A surface that mixes exposed hydrophobic side chains with charged and polar groups poses a double problem: a binder must cover the former without depriving the latter of hydrogen-bonding partners. Here such a surface, built from strands, helices and loops, lies on the PrcB C-terminal domain from Giesbergeria anulus, and the binder is a nanobody. All structures and effects below are computed, and none has been confirmed by experiment.

Target: MQETYVIRSDGEWLVAWQKHEPPTYPKTDRPQIDFSKNMVVGLSLGSGSNGCYRLSIQRVVEEEEEVRVEYIHSMAQAGSICTQAIVALTDFVVVNKSEKRVTFSQIGS

Starting nanobody: EVQLVESGGGLVQPGGSLRLSCAASGFTIIGLYRAWFRQAPGKEREFVAESSYNGRTKYGASVVGRFTMSRDDSKNTVYLQMNSLRAEDTAVYYCAAKNFFHPYGPYPYWGQGTLVTVSS

Here is the predicted structure of the unmutated complex.
Amino acid sequence: MQETYVIRSDGEWLVAWQKHEPPTYPKTDRPQIDFSKNMVVGLSLGSGSNGCYRLSIQRVVEEEEEVRVEYIHSMAQAGSICTQAIVALTDFVVVNKSEKRVTFSQIGS
Amino acid sequence: EVQLVESGGGLVQPGGSLRLSCAASGFTIIGLYRAWFRQAPGKEREFVAESSYNGRTKYGASVVGRFTMSRDDSKNTVYLQMNSLRAEDTAVYYCAAKNFFHPYGPYPYWGQGTLVTVSS
Repeated sequence: MQETYVIRSDGEWLVAWQKHEPPTYPKTDRPQIDFSKNMVVGLSLGSGSNGCYRLSIQRVVEEEEEVRVEYIHSMAQAGSICTQAIVALTDFVVVNKSEKRVTFSQIGS
Repeated sequence: EVQLVESGGGLVQPGGSLRLSCAASGFTIIGLYRAWFRQAPGKEREFVAESSYNGRTKYGASVVGRFTMSRDDSKNTVYLQMNSLRAEDTAVYYCAAKNFFHPYGPYPYWGQGTLVTVSS
């Protein structure tokens, strides 16, 4: 299920992190972010069926009336060996704070 | 689009110092991991240094104590101060960047490299 995030407070960031934190070992600490100057944008497309699915935010462009988040969502080429594991298709980036509306656009795949 | 551009390479004598710079342009994402790698002819690319999104650094064993990485987020630039240079430090030096959300993942953004030659 697709979810988009525009996070302008630490409380919102804590909630998003608790849901989407990367499953690393050792565990990754939640980044401390100065929300007086910055915000976090991100999206989740749910789960990919194997380890070849990728979601990555590529660019964030501030324009006159909006902030546009550009991302890729792709699968490895045919013939690639992929893990059988279900993967979370989720990414977050930190950008300078903006009060403009934020849009999410898929580019290339 | 992200562009990383290295500069500051050149010829230097053993024992000398050199400072590399890597500027990022076309990039509004902040809080990236930034790194330096190097590749000598006929060898695999070697990790040199990494600065986390919050400025914590780590170094490859071959350079620890001699190289220092720093960052200036206002200029979107990282630096590598290389001291006590040796002939085996001769390589093309690449900077790289990745998003904080994938701390153990591969680096998707790379520069074109700058050549450092250590020779008398």

Numbering is sequential rather than by an antibody scheme, and residues belong to the binder unless assigned to the target. Initially CDR1 lies against the target's strands at Val60, Val93 and Val94, while Phe100 and Phe101 of CDR3 reach target Trp13, Trp17 and Phe92.

The first round puts aspartate in place of Phe100 and leucine in place of His102, and is predicted to be deleterious. No reliable pose emerges. Phe100 had filled a hydrophobic patch of target Trp13, Pro31, Phe92, Val93 and Val94, and His102 had hydrogen-bonded to target Asp91. A carboxylate probably suits that patch poorly, although either edit could be responsible.

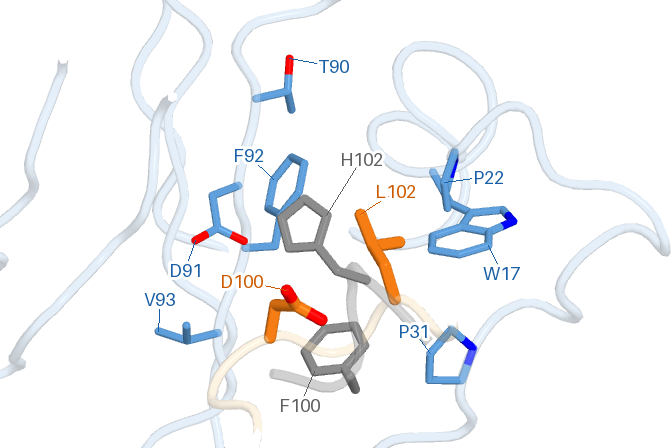
Aspartate in place of Phe100 and leucine in place of His102 near target Asp91 and Phe92, with old side chains gray, new ones orange and target residues blue. Dashes in these pictures mark polar contacts in a single prediction; a bond that most other predictions lack is treated as absent in the text.

Tyrosine in place of Asn99, with leucine in place of Pro103, ranks worse, and the binder cannot be placed with confidence. Asn99 had hydrogen-bonded to target Asp91 and the Phe92 backbone, a geometry that a bulky phenol is unlikely to reproduce. Pro103 had rested on target Thr28 and may also shape CDR3.

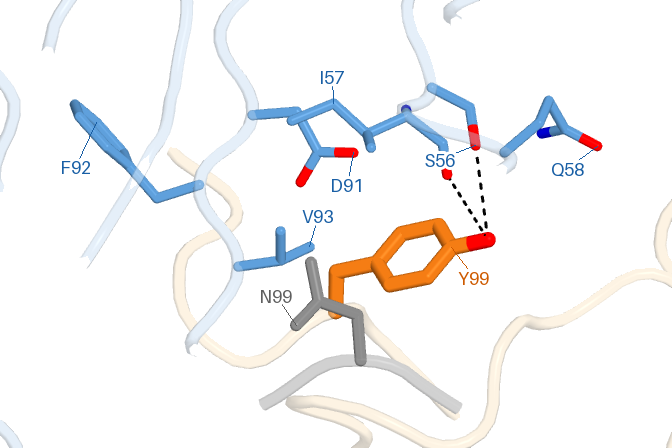
Tyrosine in place of Asn99, with target Asp91, Phe92 and Val93.

Phenylalanine in place of Ile29 and isoleucine in place of Phe100 are together predicted to be neutral. The binder shifts: Ile100 leaves the hydrophobic patch for target Pro22 and Thr28, Phe29 only grazes target Val93, and the backbone bond to target Val94 passes from Ile30 to Thr28. New contacts apparently offset lost ones, and the starting design is retained.

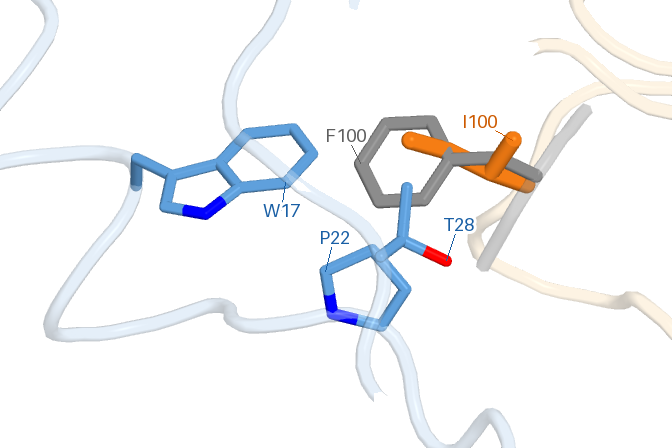
Isoleucine in place of Phe100, with target Trp17, Pro22 and Thr28.

With lysine in place of Gly31 and leucine in place of Tyr104, the design comes out ahead, and both edits are kept. Where glycine had no stable contact, Lys31 hydrogen-bonds to target Asn38 and Asn96, lies against target Val94 and takes over the backbone pairing with it from Ile30, which moves toward target Arg59 and Val60. Leu104 still touches target Thr24 but exchanges Pro26 for Thr28. The lysine, with its nonpolar stem and polar tip, seems the likelier contributor.

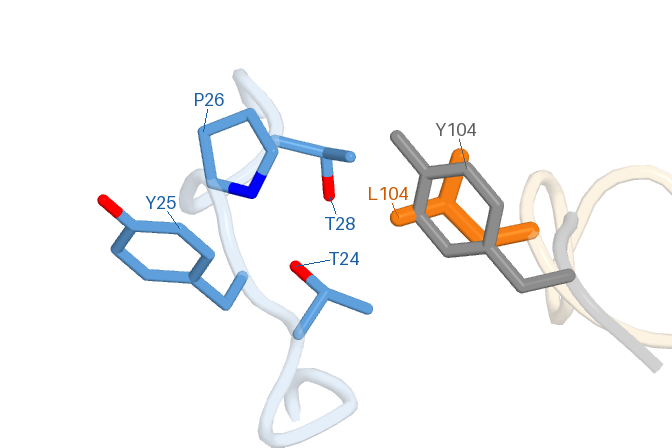
Leucine in place of Tyr104, with target Thr24, Pro26 and Thr28.

Aspartate in place of Phe27, with tryptophan in place of Phe101, is predicted to be beneficial, and the pair is carried forward. Phe27 had only brushed target Arg59, whereas Asp27 forms a salt bridge with it. Trp101 occupies the same pocket as phenylalanine, among target Trp13, Trp17, His20, Pro22 and Phe92, and adds a hydrogen bond to the target's Thr90 backbone. Either new polar interaction could account for the gain.

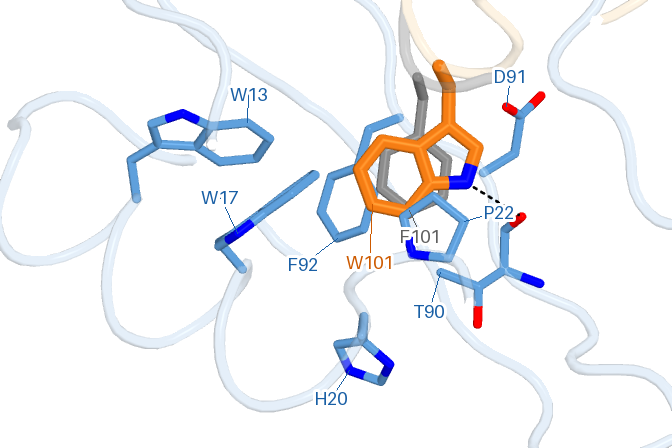
Tryptophan in place of Phe101, with target Trp17, His20, Pro22 and Thr90.

Next, alanine in place of Ile29 and arginine in place of Lys98 rank better, giving a new best design so far. Ala29 still touches target Val60 but loses the backbone bond to it and the contact with target Val95. Asp27 settles against target Arg59 as Thr28 withdraws, and neither residue at position 98 engages the target. These contacts do not readily explain the improvement.

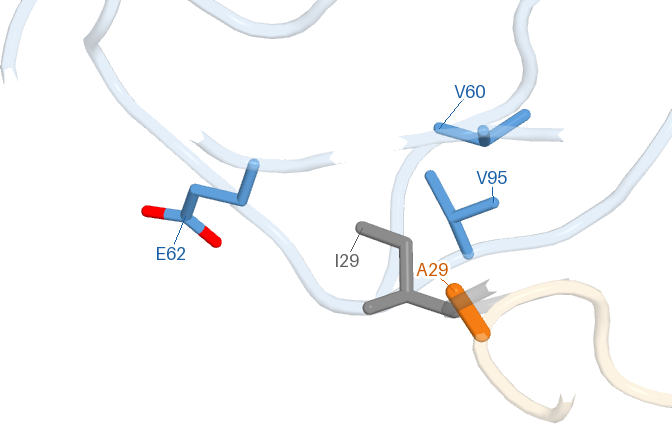
Alanine in place of Ile29, with target Val60, Glu62 and Val95.

The following round puts glycine in place of Asp27, arginine in place of Tyr53, methionine in place of Arg56 and valine in place of Phe100. It is strongly disfavored by the calculation and yields no dependable pose. The edits remove the salt bridge, the ring in the hydrophobic patch, and a CDR2 tyrosine that bonded to the target's Gln32 backbone and covered its Ile33 and Val94. Arg56 had been marginal, but the cost cannot be apportioned.

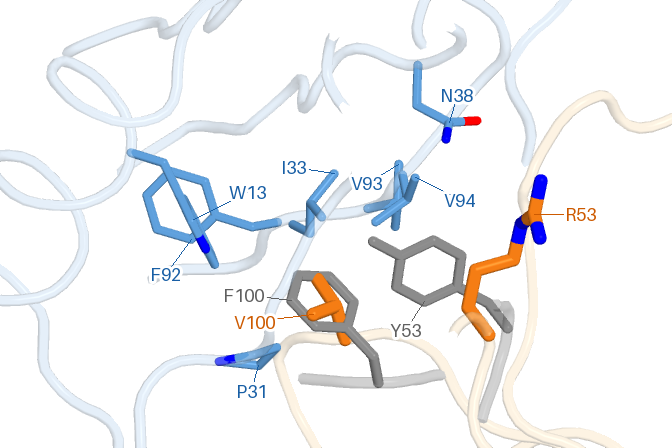
Valine in place of Phe100 and arginine in place of Tyr53, with target Trp13, Ile33 and Val94.

Alanine in place of Thr57 and serine in place of Leu104 leave the ranking essentially unchanged and are not adopted. Position 57 stays clear of the target, and Leu104 had by now only a glancing contact with target Thr24, so there is little to lose.

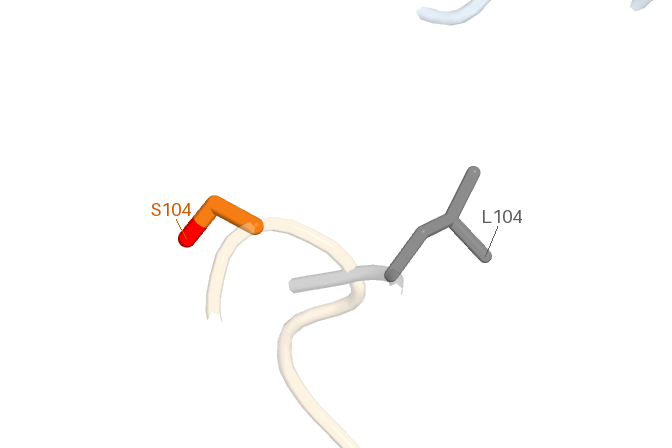
Serine in place of Leu104, with no target residue near enough to draw.

Isoleucine in place of Thr28, again with alanine in place of Thr57, is predicted to be neutral and is set aside. Neither position holds a lasting contact before or after, so added hydrophobicity presumably finds no partner.

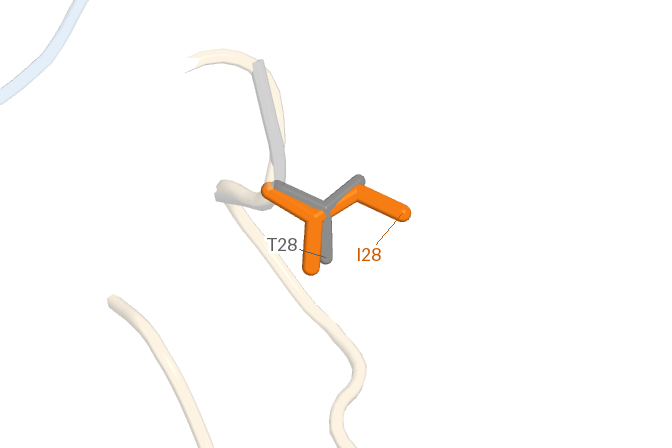
Isoleucine in place of Thr28, with no target residue in drawing range.

A variant with tryptophan in place of both Asp27 and Lys31, glutamine in place of Tyr53 and threonine in place of Trp101 comes out far behind. Its placement is uncertain. The partners of target Arg59, Asn38 and Asn96 are replaced along with the CDR2 ring, and threonine is probably too small for the pocket beside target Trp17.

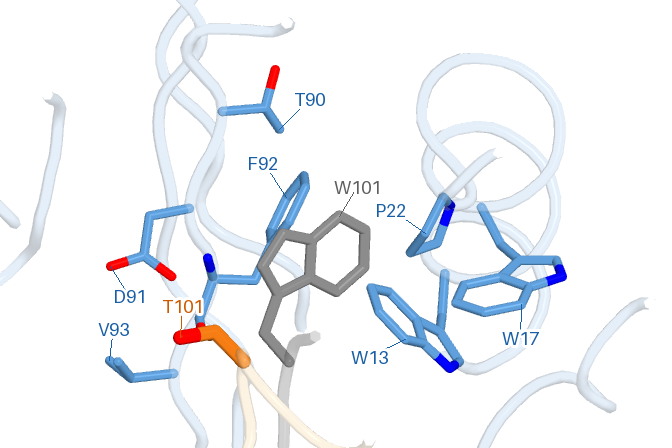
Threonine in place of Trp101, with target Trp13, Trp17 and Phe92.

For leucine in place of Ile30 and aspartate in place of Lys31, the predicted effect is strongly negative. No convincing complex forms. Ile30 had fitted against target Arg59, Val60 and Val93, where altered branching may matter. Aspartate lacks lysine's reach and hydrogen-bond donor, plausibly leaving the target's asparagines unserved.

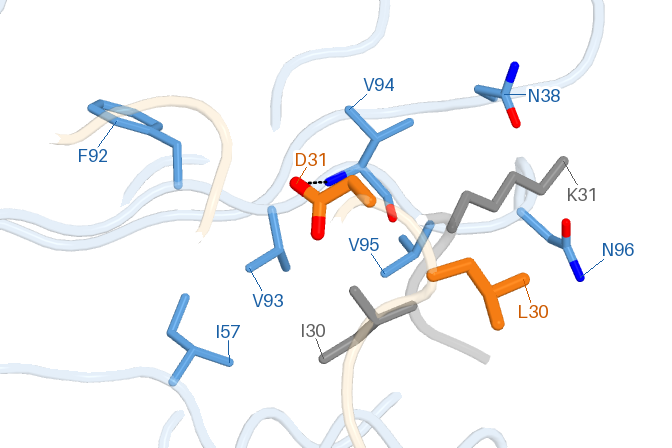
Leucine in place of Ile30 and aspartate in place of Lys31, with target Asn38, Val94 and Asn96.

Arginine in place of Phe100, with glycine in place of His102, ranks far worse. Arg100 abandons the hydrophobic patch to form a salt bridge with target Asp91 and hydrogen bonds with target Ser56 and the Leu55 backbone. Asn99 and Trp101 lose their bonds to the target backbone. Since His102 no longer had a stable contact, the likely lesson is that these polar gains cannot repay the lost aromatic burial.

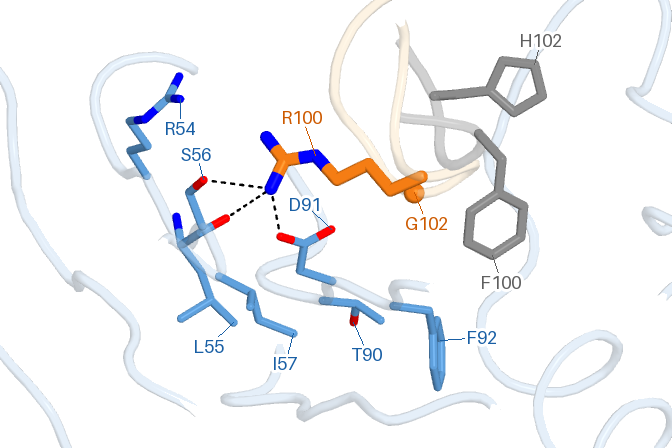
Arginine in place of Phe100 and glycine in place of His102, with target Leu55, Ser56 and Asp91.

Another round combines tryptophan in place of Asp27, histidine in place of Lys31, glutamine in place of Arg56 and phenylalanine in place of Trp101, and is predicted to be strongly deleterious. His31 preserves the hydrogen bonds of lysine, Phe101 stays in the pocket without the bond to target Thr90, and Gln56 gives up only a faint contact. Trp27 touches target Val61 but cannot pair with target Arg59, making the lost salt bridge a reasonable suspect.

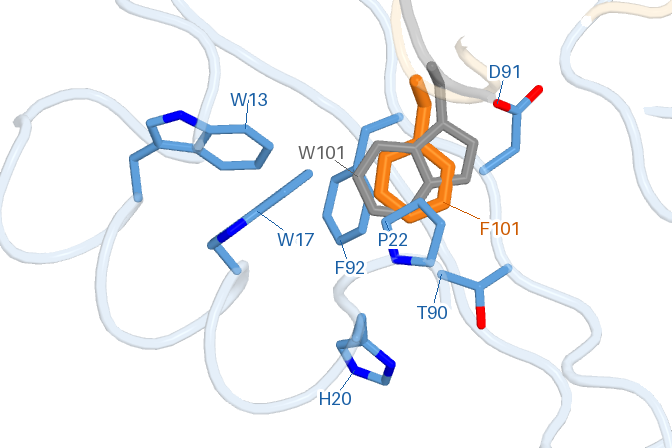
Phenylalanine in place of Trp101, with target Trp17, His20 and Thr90.

Leucine in place of Tyr53, alanine in place of Thr57, phenylalanine in place of Trp101 and glycine in place of His102 are together favored by the calculation, and all are kept. Leu53 retains only the contact with target Val94, while Phe100 extends to target Ile33, which the tyrosine had covered. Phe101 remains against target Trp17, Gly102 skims target Pro22, Leu104 regains target Thr28, and Ala57 touches nothing. CDR3 may simply sit better, and the indole hydrogen bond appears dispensable.

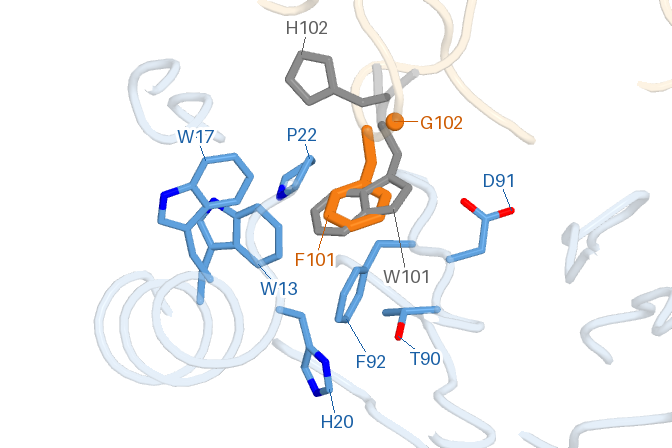
Phenylalanine in place of Trp101 and glycine in place of His102, with target Trp17, Pro22 and Phe92.

Tryptophan in place of Ala29, with isoleucine in place of Phe101, falls far behind in the prediction. Trp29 spreads from target Val60 onto Glu62, Val95 and Asn96, but Ile101 loses target Trp17, Pro22 and Thr90, touching only Pro31 and Phe92. Extra CDR1 surface seemingly cannot make up for a vacated pocket, and may itself be unhelpful.

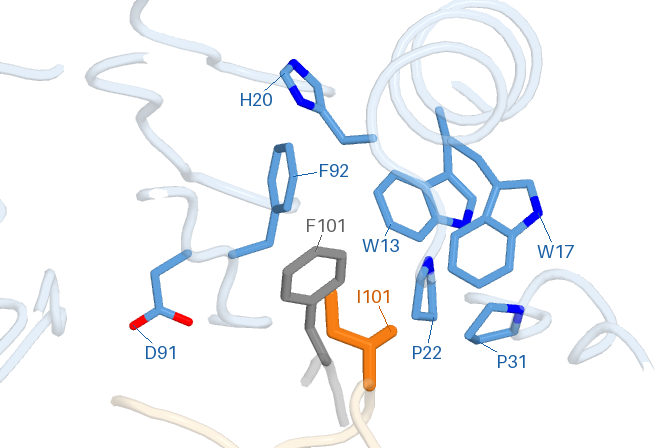
Isoleucine in place of Phe101, with target Trp17, Pro31 and Phe92.

Phenylalanine in place of both Ala29 and Asn54 is heavily disfavored. Phe29 trades alanine's snug contact with target Val60 for loose ones nearby. Phe54, whose predecessor hardly reached target Gln32, lies against target Ile33, Asp34 and Asn38, perhaps shielding polar groups from water. Because Phe29 was tolerated earlier in a shifted pose, any penalty from it probably depends on context.

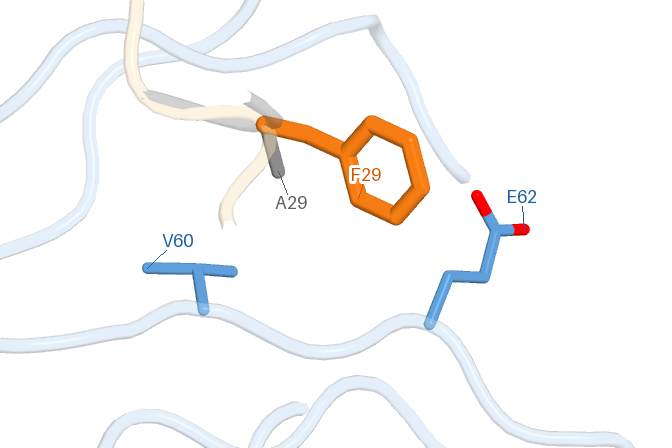
Phenylalanine in place of Ala29, with target Val60 and Glu62.

The best design overall carries Asp27, Ala29, Lys31, Leu53, Ala57, Arg98, Gly102 and Leu104, with Phe101 restored. It ranks far better than the start, and its interface is predicted with confidence.

Final nanobody: EVQLVESGGGLVQPGGSLRLSCAASGDTAIKLYRAWFRQAPGKEREFVAESSLNGRAKYGASVVGRFTMSRDDSKNTVYLQMNSLRAEDTAVYYCAARNFFGPLGPYPYWGQGTLVTVSS

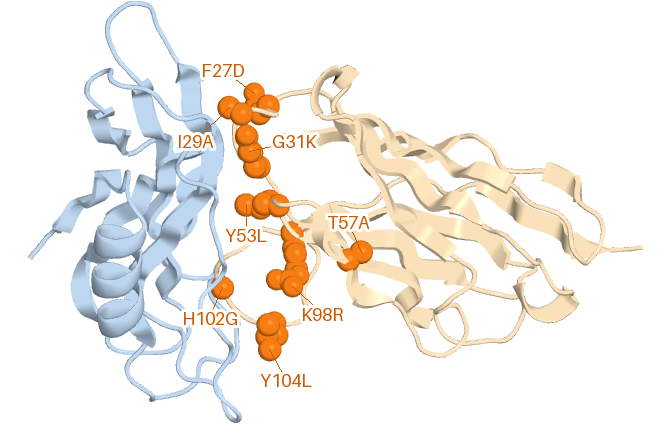
The whole final complex, with the target pale blue, the binder pale orange and side chains that differ from the start as orange spheres.

The predictions favor an aromatic CDR3 core: phenylalanine at 100 against target Trp13 and Val94, and phenylalanine or tryptophan at 101 beside target Trp17, with Asn99 bonding to target Asp91 and the Phe92 backbone. In CDR1 they favor an acid at 27 facing target Arg59, a small residue at 29 and isoleucine at 30 against target Val60, and lysine at 31 reaching target Asn38 and Asn96. Leucine at 53 suffices to cover target Val94, while positions 28, 57 and 104 appear permissive. Although edits were never tested singly, the calculations argue against charge at 100, nonaromatic residues at 101, an acid at 31, loss of the acid at 27, and added bulk at 29, 54 or 99.